Student: The target is the ATP-dependent Clp protease adapter protein ClpS, from the Rhizobium/Agrobacterium group.
Target sequence: MSENDTTIKPKTKTRPKLARPKLYKVILLNDDYTPREFVILVLKAVFHMSEETGYRMMMTAHKLGVCVVVVCARDIAETKAKEATDLGKQAGFPLMFTTEPEE
Starting nanobody: QVQLVESGGGLVQAGGSLRLSCAASGSIADSAIRGWYRQAPGKQRELVAAIIKDGSTFYADSVKGRFTLSRDNAKNTVYLQMNSLKPEDTAVYYCNVMGKRDYWGQGTQVTVSS

This is the structural model for those sequences.
Amino acid sequence: MSENDTTIKPKTKTRPKLARPKLYKVILLNDDYTPREFVILVLKAVFHMSEETGYRMMMTAHKLGVCVVVVCARDIAETKAKEATDLGKQAGFPLMFTTEPEE
Amino acid sequence: QVQLVESGGGLVQAGGSLRLSCAASGSIADSAIRGWYRQAPGKQRELVAAIIKDGSTFYADSVKGRFTLSRDNAKNTVYLQMNSLKPEDTAVYYCNVMGKRDYWGQGTQVTVSS
Repeated sequence: MSENDTTIKPKTKTRPKLARPKLYKVILLNDDYTPREFVILVLKAVFHMSEETGYRMMMTAHKLGVCVVVVCARDIAETKAKEATDLGKQAGFPLMFTTEPEE
Repeated sequence: QVQLVESGGGLVQAGGSLRLSCAASGSIADSAIRGWYRQAPGKQRELVAAIIKDGSTFYADSVKGRFTLSRDNAKNTVYLQMNSLKPEDTAVYYCNVMGKRDYWGQGTQVTVSS
């Protein structure tokens, strides 16, 4: 006598994985007028970098024209870029941080 | 909200020294930059010196080697030690906290006579 075991599996719980928020780069643009020490100060204050990391980021922008300093959620990226750019403006320097989507 | 009170300005002979103090009331964000600006008559306000929480500083070229910015976290106060003062240092000096919101002191006059 065979066992009629019809196991009805629950339908696969197909939940879409949570979509990751679209990430944005914050980009430091090189300029020839903002003092290097001030750039590093802003990177440390706004982006919480060490002195050593801030120097490397500043030098990357100097050598390549741009440096991606962080990748994060859009709101945070735009807020940080504006904060950092405004510090330069208030100090009388043309310091510029921009944002763009990652990928 | 933050209020800033400057003190220590005055009249001094060239070559002399002054120490400016800026006491802050209220909470200052960790990412804030504290500093001193100055404005001479007929000139634009310029950044003189800035300091962040970890003690790192920036100085304008015109004051490097003569001015020293320091902070006392317990008193929530920054100090600008100004040595070897020159007549061109004559200005109203403003302390400032820069960050999410900007806060400014009322200014203190520094006058350097020949």
Every structure and every verdict here is a model's computed opinion of the interface, not a laboratory measurement. The first candidate carries Ser31Thr, in CDR1. How does it fare?

Tutor: It is a poorer predicted binder than the starting design, so Ser31 stays. In the starting design, Ser31 only grazes the target's Ala45. Thr31 still grazes Ala45 and reaches His48 just as lightly. The substitution adds one methyl group and keeps the hydroxyl, and contacts this faint don't explain the loss.

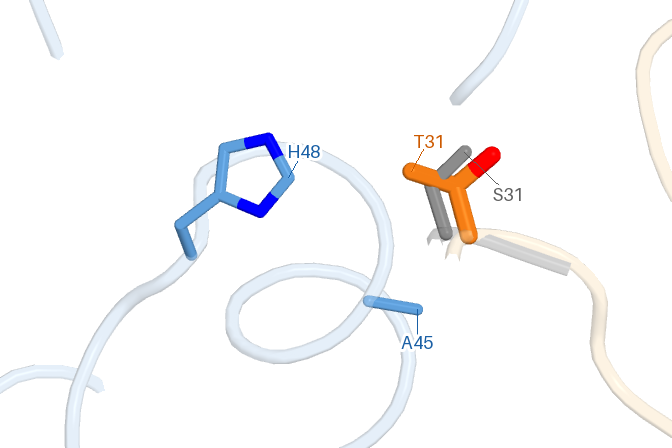
Ser31Thr beside the target's Ala45 and His48, with the old side chain gray, the new one orange and the target's residues blue. These views use one predicted model apiece and draw its polar contacts as dashes; the text follows the consensus of the predictions, so the two can differ.

Student: From the same starting design, what does Thr57Asn do in CDR2?

Tutor: It brings a predicted loss, and Thr57 is kept. Thr57 sits at the rim, lightly touching the target's Leu41, and Asn57 does the same. Next door, the binder's Ser56 now rests against the target's Lys44, which looks harmless. Asn is more polar than Thr, which may suit a leucine neighbor less well, but the contacts give little support for any firm reason.

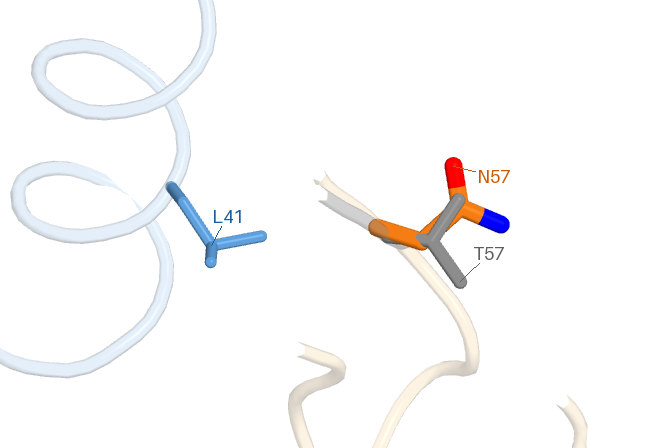
Thr57Asn near the target's Leu41.

Student: One position along, still in CDR2, Phe58Arg replaces an aromatic ring with a long, positively charged chain. What is the verdict?

Tutor: This one is predicted to destabilize the complex severely, so the running best is still the starting design. Phe58 lies against the target's Pro35, Glu37, Phe38 and Phe93, a largely greasy surface. With Arg58, the model no longer settles on a trustworthy arrangement of the two proteins, so there are no new contacts to interpret. A likely reason is that a charged group is costly to bury among those apolar side chains, even with Glu37 nearby.

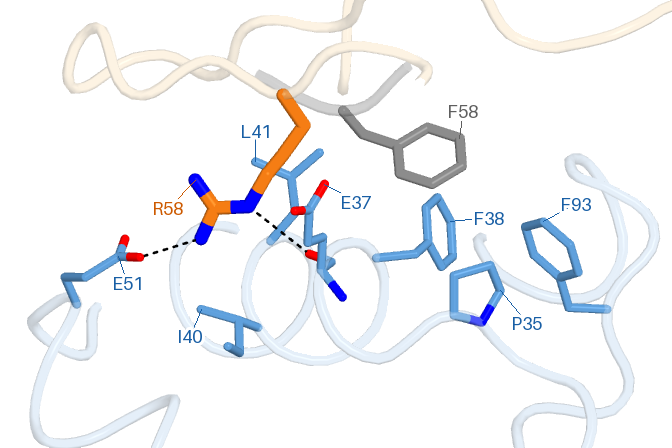
Phe58Arg near the target's Pro35, Glu37, Phe38, Ile40, Leu41, Glu51 and Phe93.

Student: Now CDR3. Arg101Asn swaps a long positive side chain for a short neutral one. Does it matter?

Tutor: It does: the change is a predicted gain, and Asn101 is carried forward in the new running best. Yet neither Arg101 nor Asn101 has a steady contact with the target. The benefit must be indirect, perhaps through the loop's own shape or the loss of a positive charge, but the contacts don't show which.

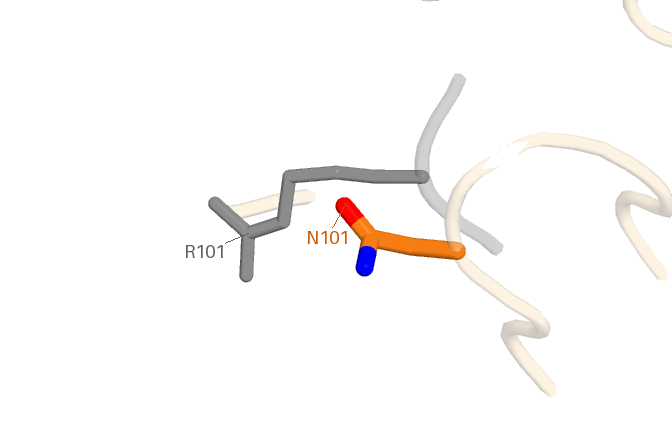
Arg101Asn in CDR3, with no target residue close enough to be drawn.

Student: On that Asn101 background, Asp30Glu in CDR1 keeps the negative charge and lengthens the side chain by one carbon. What happens?

Tutor: The candidate is a poorer predicted binder, and Asp30 is retained. Asp30 makes only a glancing contact with the target's Ala45, and Glu30 has no lasting contact at all. Since the charge is unchanged, the extra length may be what fits less well, though so small a contact is thin evidence.

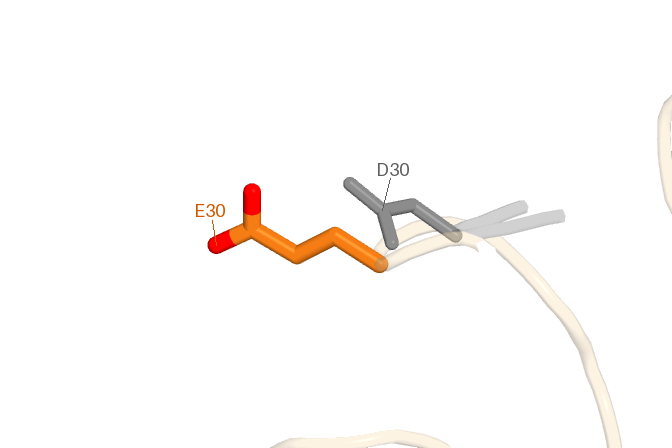
Asp30Glu in CDR1, with no target residue close enough to be drawn.

Student: Back to position 58, this time with a greasy replacement: Phe58Ile. Is losing the ring acceptable if the side chain stays apolar?

Tutor: Not by this prediction, which shows a large loss; Phe58 remains. In the running best, Phe58 covers the target's Pro35, Glu37 and Phe38. Ile58 keeps Glu37 and Phe38 but trades Pro35 for Leu41. Elsewhere, the binder's Tyr37 side chain loses its hydrogen bond to the backbone of the target's Gln90. Isoleucine is smaller and not aromatic, so it probably fills this site less completely.

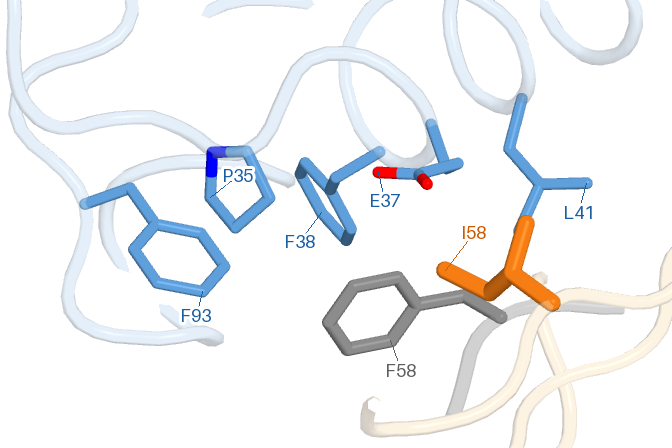
Phe58Ile near the target's Pro35, Glu37, Phe38, Leu41 and Phe93.

Student: Ser31 gets a much bolder change in Ser31Phe. What does a large aromatic do there?

Tutor: Overall, nothing much: the prediction is level with the running best, and Ser31 stays. The contacts do rearrange. Ser31 hydrogen-bonds to the target's Glu83 in the running best, while Phe31 has no steady partner. The binder's Ile33 lets go of Leu41, and Tyr37 gives up Gln90's backbone for its side chain. Meanwhile Asn96 gains a hydrogen bond to Gln90, and Met98 settles against Asp86. These gains and losses may roughly cancel.

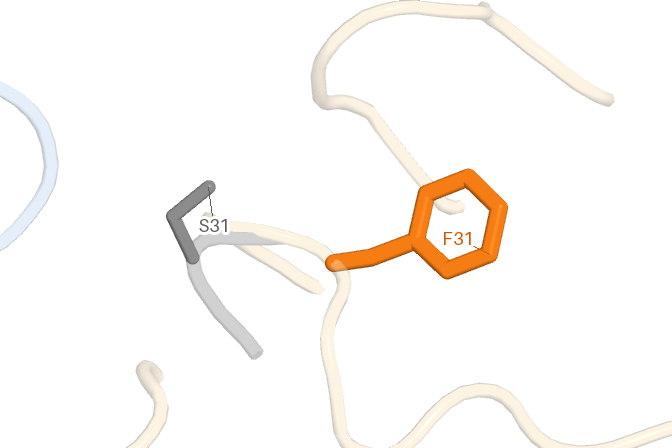
Ser31Phe in CDR1, with the old binder laid onto the new pose and no target residue close enough to be drawn.

Student: Phe58Leu offers another apolar side chain, with a different branching pattern from isoleucine. How does it compare with Phe58?

Tutor: It is a poorer predicted binder, though the drop is less severe than with isoleucine. The contacts change in the same way: Leu58 holds Glu37 and Phe38, takes up Leu41 and leaves Pro35, while Tyr37 again loses its bond to Gln90's backbone. Being greasy is evidently not enough here; the size and flat face of phenylalanine seem to count. Phe58 is kept.

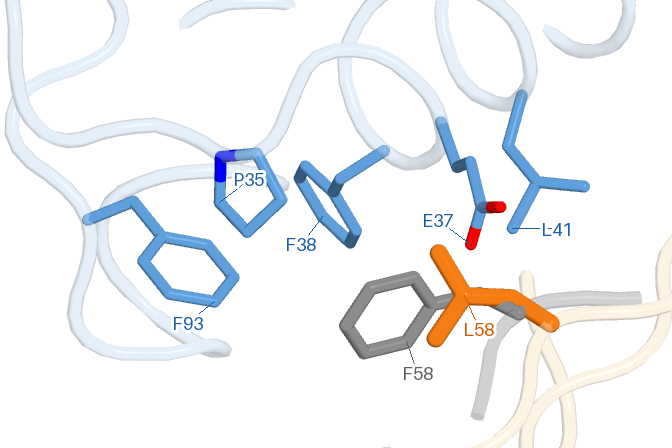
Phe58Leu near the target's Pro35, Glu37, Phe38, Leu41 and Phe93.

Student: Does Phe58Lys, with a slimmer positive chain than arginine's, do any better at this spot?

Tutor: No, the predicted loss is again large, and the running best is unchanged. As with arginine, the model finds no arrangement it trusts, so the contacts of Phe58 with Pro35, Glu37 and Phe38 have no dependable replacement. Both positive side chains fail here, which fits the idea that this greasy site resists a buried charge.

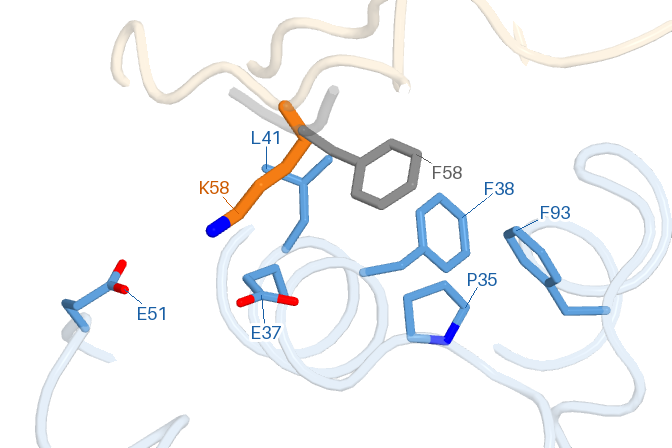
Phe58Lys near the target's Pro35, Glu37, Phe38, Leu41, Glu51 and Phe93.

Student: Ile52Lys puts a positive charge elsewhere in CDR2. What is the outcome there?

Tutor: The substitution is predicted to destabilize the complex badly, so Ile52 stays. Ile52 nestles against the target's Leu41 and the chain of Lys44. Lys52 leaves the model without a convincing pose. The probable trouble is a charge set beside apolar Leu41 and close to Lys44, which is also positive.

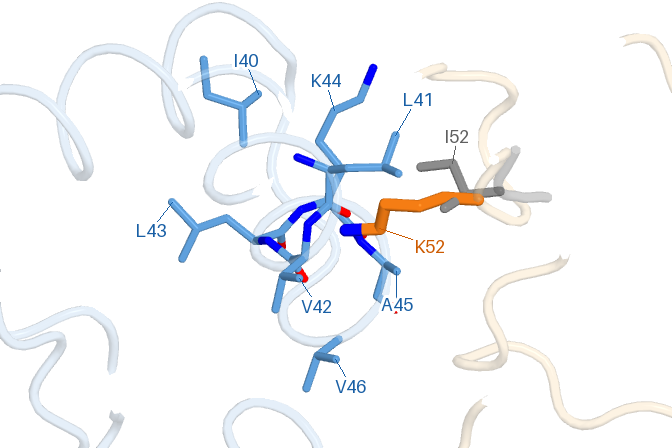
Ile52Lys, laid onto the earlier design's pose, near the target's Ile40, Leu41, Val42, Leu43, Lys44, Ala45 and Val46.

Student: In CDR3, Gly99Arg gives a residue with no side chain a very long one. Can it find partners?

Tutor: It finds several, yet it is a far poorer predicted binder, and Gly99 is retained. Gly99 only brushes the target's Leu87 and Gln90. Arg99 forms a salt bridge with Glu83, hydrogen-bonds to Ala45's backbone and lies against Val46, but it also comes near Lys80, a like charge. Met98 moves onto Leu87, and Tyr37 loses its bond to Gln90's backbone. Plausibly, making room for so large a side chain costs more than the new contacts return.

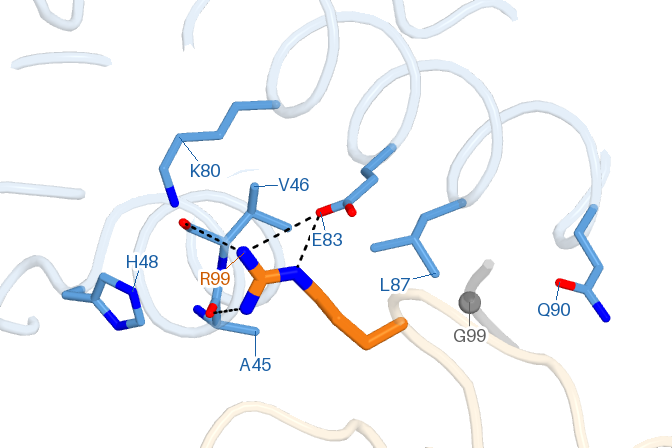
Gly99Arg near the target's Ala45, Val46, His48, Lys80, Glu83, Leu87 and Gln90.

Student: Phe58Val is the smallest apolar choice yet at position 58. What does it do?

Tutor: It causes a large predicted loss, and Phe58 holds its place. Val58 touches Glu37, Phe38 and Leu41 but not Pro35, the same shift seen with isoleucine and leucine. Tyr37's bond to Gln90's backbone goes too, although Met98 gains contact with Leu87. Valine's small size probably leaves the site underfilled.

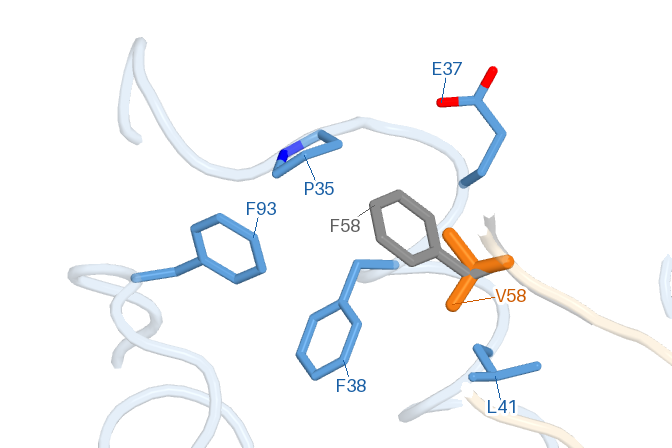
Phe58Val near the target's Pro35, Glu37, Phe38, Leu41 and Phe93.

Student: Ser56Gly, in CDR2, removes a side chain altogether. Is that hydroxyl needed?

Tutor: Apparently not much: there is no real change in the prediction, so the running best keeps Ser56. Ser56 hydrogen-bonds to the target's Lys44, whereas Gly56 merely skims Leu41 and Lys44. A hydrogen bond to a lysine at the surface may be worth little, since water can take its place.

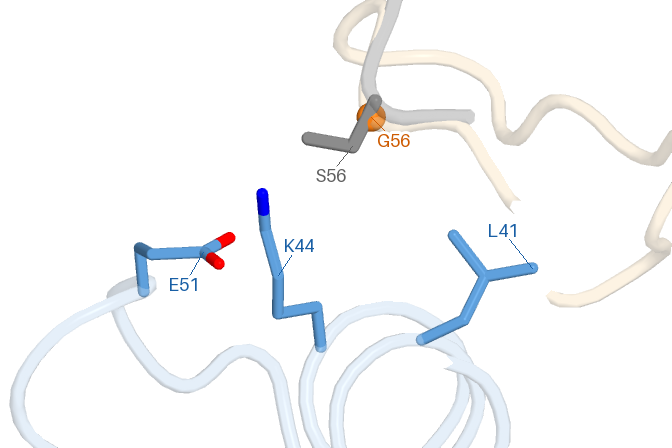
Ser56Gly near the target's Leu41, Lys44 and Glu51.

Student: Gly99Ser is a far gentler change than arginine at position 99. Does the small size rescue it?

Tutor: It doesn't; the complex is again predicted to be much less stable, and Gly99 stays. Ser99 has no steady contact with the target. Around it, Met98 reaches Leu87 and Asp102 gains a hydrogen bond to Gln90, but Tyr37 loses its bond to Gln90's backbone. Even a small side chain seems unwelcome, perhaps because the loop needs glycine's compactness or flexibility.

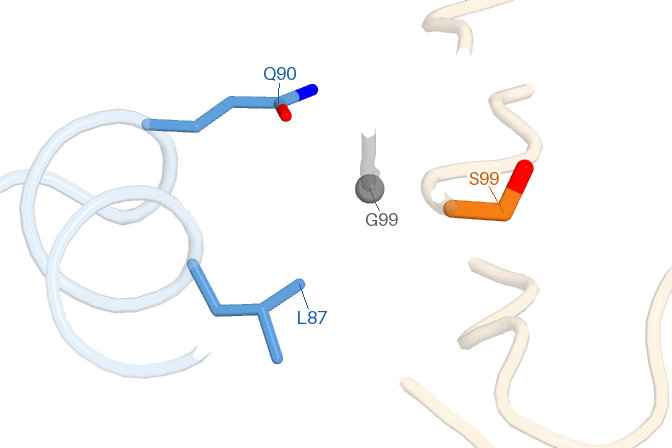
Gly99Ser near the target's Leu87 and Gln90.

Student: What about Ile33Glu in CDR1, an apolar side chain exchanged for an acidic one?

Tutor: That is a large predicted loss, and Ile33 is kept. Ile33 sits in a greasy patch formed by the target's Leu41, Ala45 and Leu87. With Glu33, the model has no pose it can stand behind. Burying a negative charge among those three apolar residues is the likely penalty.

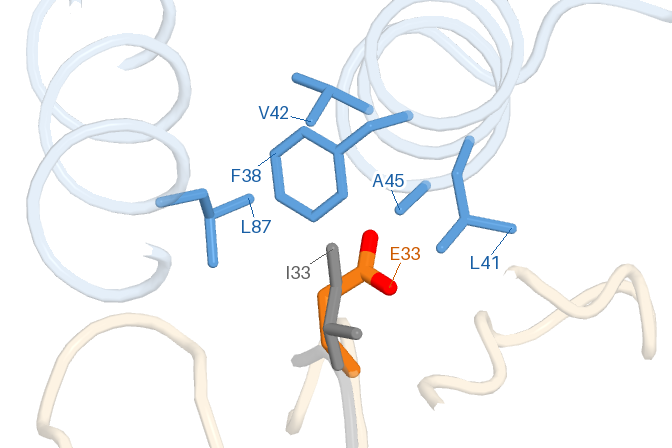
Ile33Glu, laid onto the earlier design's pose, near the target's Phe38, Leu41, Val42, Ala45 and Leu87.

Student: Asp102Gln, late in CDR3, trades an acid for a longer, neutral amide. What follows?

Tutor: It is a better predicted binder, and Gln102 joins Asn101 in the new running best. Both Asp102 and Gln102 lie against the target's Gln90, so the direct contact hardly changes. The binder's Ile33 also gains contact with Phe38. Losing the negative charge may be what helps, since a neutral side chain should sit more easily against Gln90.

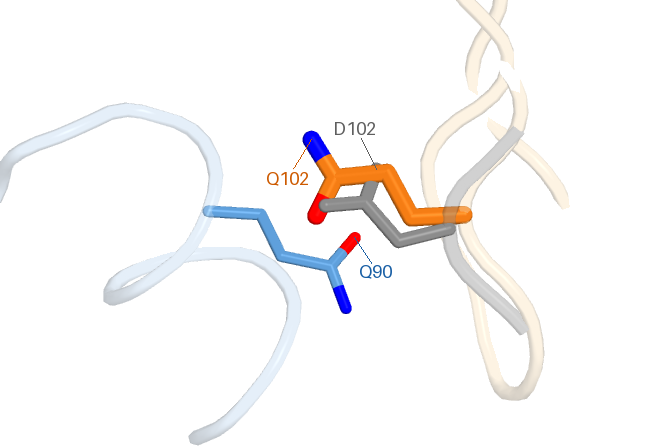
Asp102Gln beside the target's Gln90.

Student: Gln102Leu then tests whether that amide itself matters. Does it?

Tutor: Seemingly not, as the prediction holds steady; Gln102 remains in the running best. Leu102 still rests on Gln90, and the binder's Leu47 exchanges Ala91 for Phe93. Since leucine and glutamine do about equally well, lacking a charge seems to matter more here than being polar.

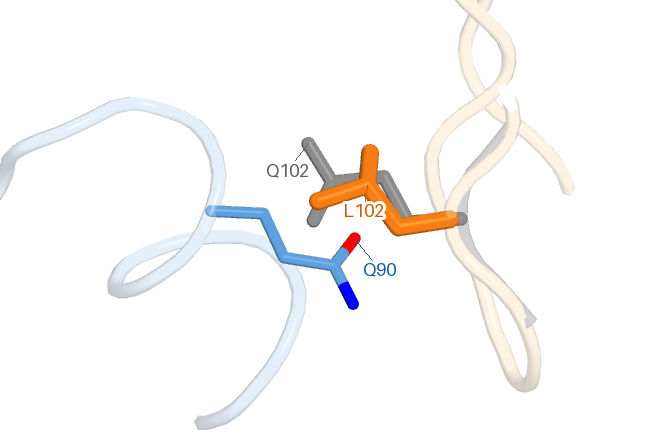
Gln102Leu beside the target's Gln90.

Student: Met98Phe puts a ring in the middle of CDR3. Does aromatic bulk help there as it does at position 58?

Tutor: No, it is a poorer predicted binder, and Met98 stays. Met98 lies on the target's Gln90 and Ala91; Phe98 swings to Glu83, Asp86 and Leu87. Ile33 drops Phe38 and Leu41 for Ala45, and Tyr37 now bonds to Gln90's side chain rather than its backbone. The stiffer, bulkier ring probably fits the original spot less well than flexible methionine.

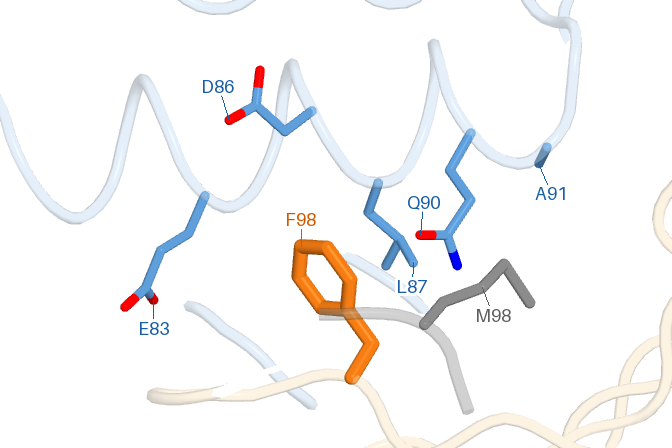
Met98Phe near the target's Glu83, Asp86, Leu87, Gln90 and Ala91.

Student: And Gly99Asn, a mid-sized polar side chain at position 99?

Tutor: It is predicted to destabilize the complex strongly, so Gly99 is retained. In the running best, Gly99's own backbone hydrogen-bonds to Gln90. Asn99 leaves only faint touches on Glu83, Leu87 and Gln90. As with serine and arginine, adding a side chain here appears to disturb a snug fit.

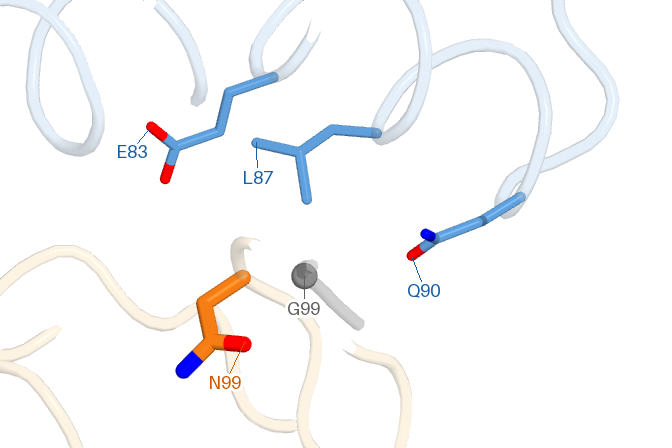
Gly99Asn near the target's Glu83, Leu87 and Gln90.

Student: So which design finishes on top?

Tutor: The one carrying Arg101Asn/Asp102Gln, which is a far better predicted binder than the starting design.
Final nanobody: QVQLVESGGGLVQAGGSLRLSCAASGSIADSAIRGWYRQAPGKQRELVAAIIKDGSTFYADSVKGRFTLSRDNAKNTVYLQMNSLKPEDTAVYYCNVMGKNQYWGQGTQVTVSS

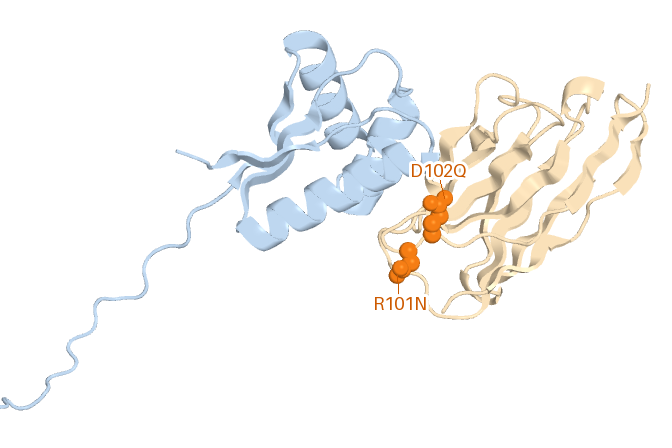
The whole final complex, with the target pale blue, the binder pale orange and the side chains that differ from the start shown as orange spheres.

Student: What, then, does this target want from a binder?

Tutor: The predictions favor a greasy core. Position 58 wants phenylalanine against Pro35, Glu37, Phe38 and Phe93: smaller apolar side chains lose ground, and positive ones fail badly. Ile33 and Ile52 cover the surface around Leu41, and the one charged replacement tried at each is heavily penalized.

In CDR3, position 99 favors glycine over all three side chains tried, and Met98 is preferred to phenylalanine. Position 102 favors a neutral side chain over Asp against Gln90, whether polar or not. Asn101 is also favored over Arg, for reasons the contacts leave open.

Around this core, Asp54 pairs with the target's Lys44, and Lys64 with its Glu37. Tyr37 bonds to Gln90's backbone, and Leu47 rests on Phe38 and Ala91. These four look useful but were never varied, so their worth is untested. Ser56 seems replaceable. Ser31 is harder to read, since threonine does worse there while phenylalanine breaks even.

The main things to avoid are charges buried in the greasy patch, undersized side chains at position 58, and any side chain at position 99.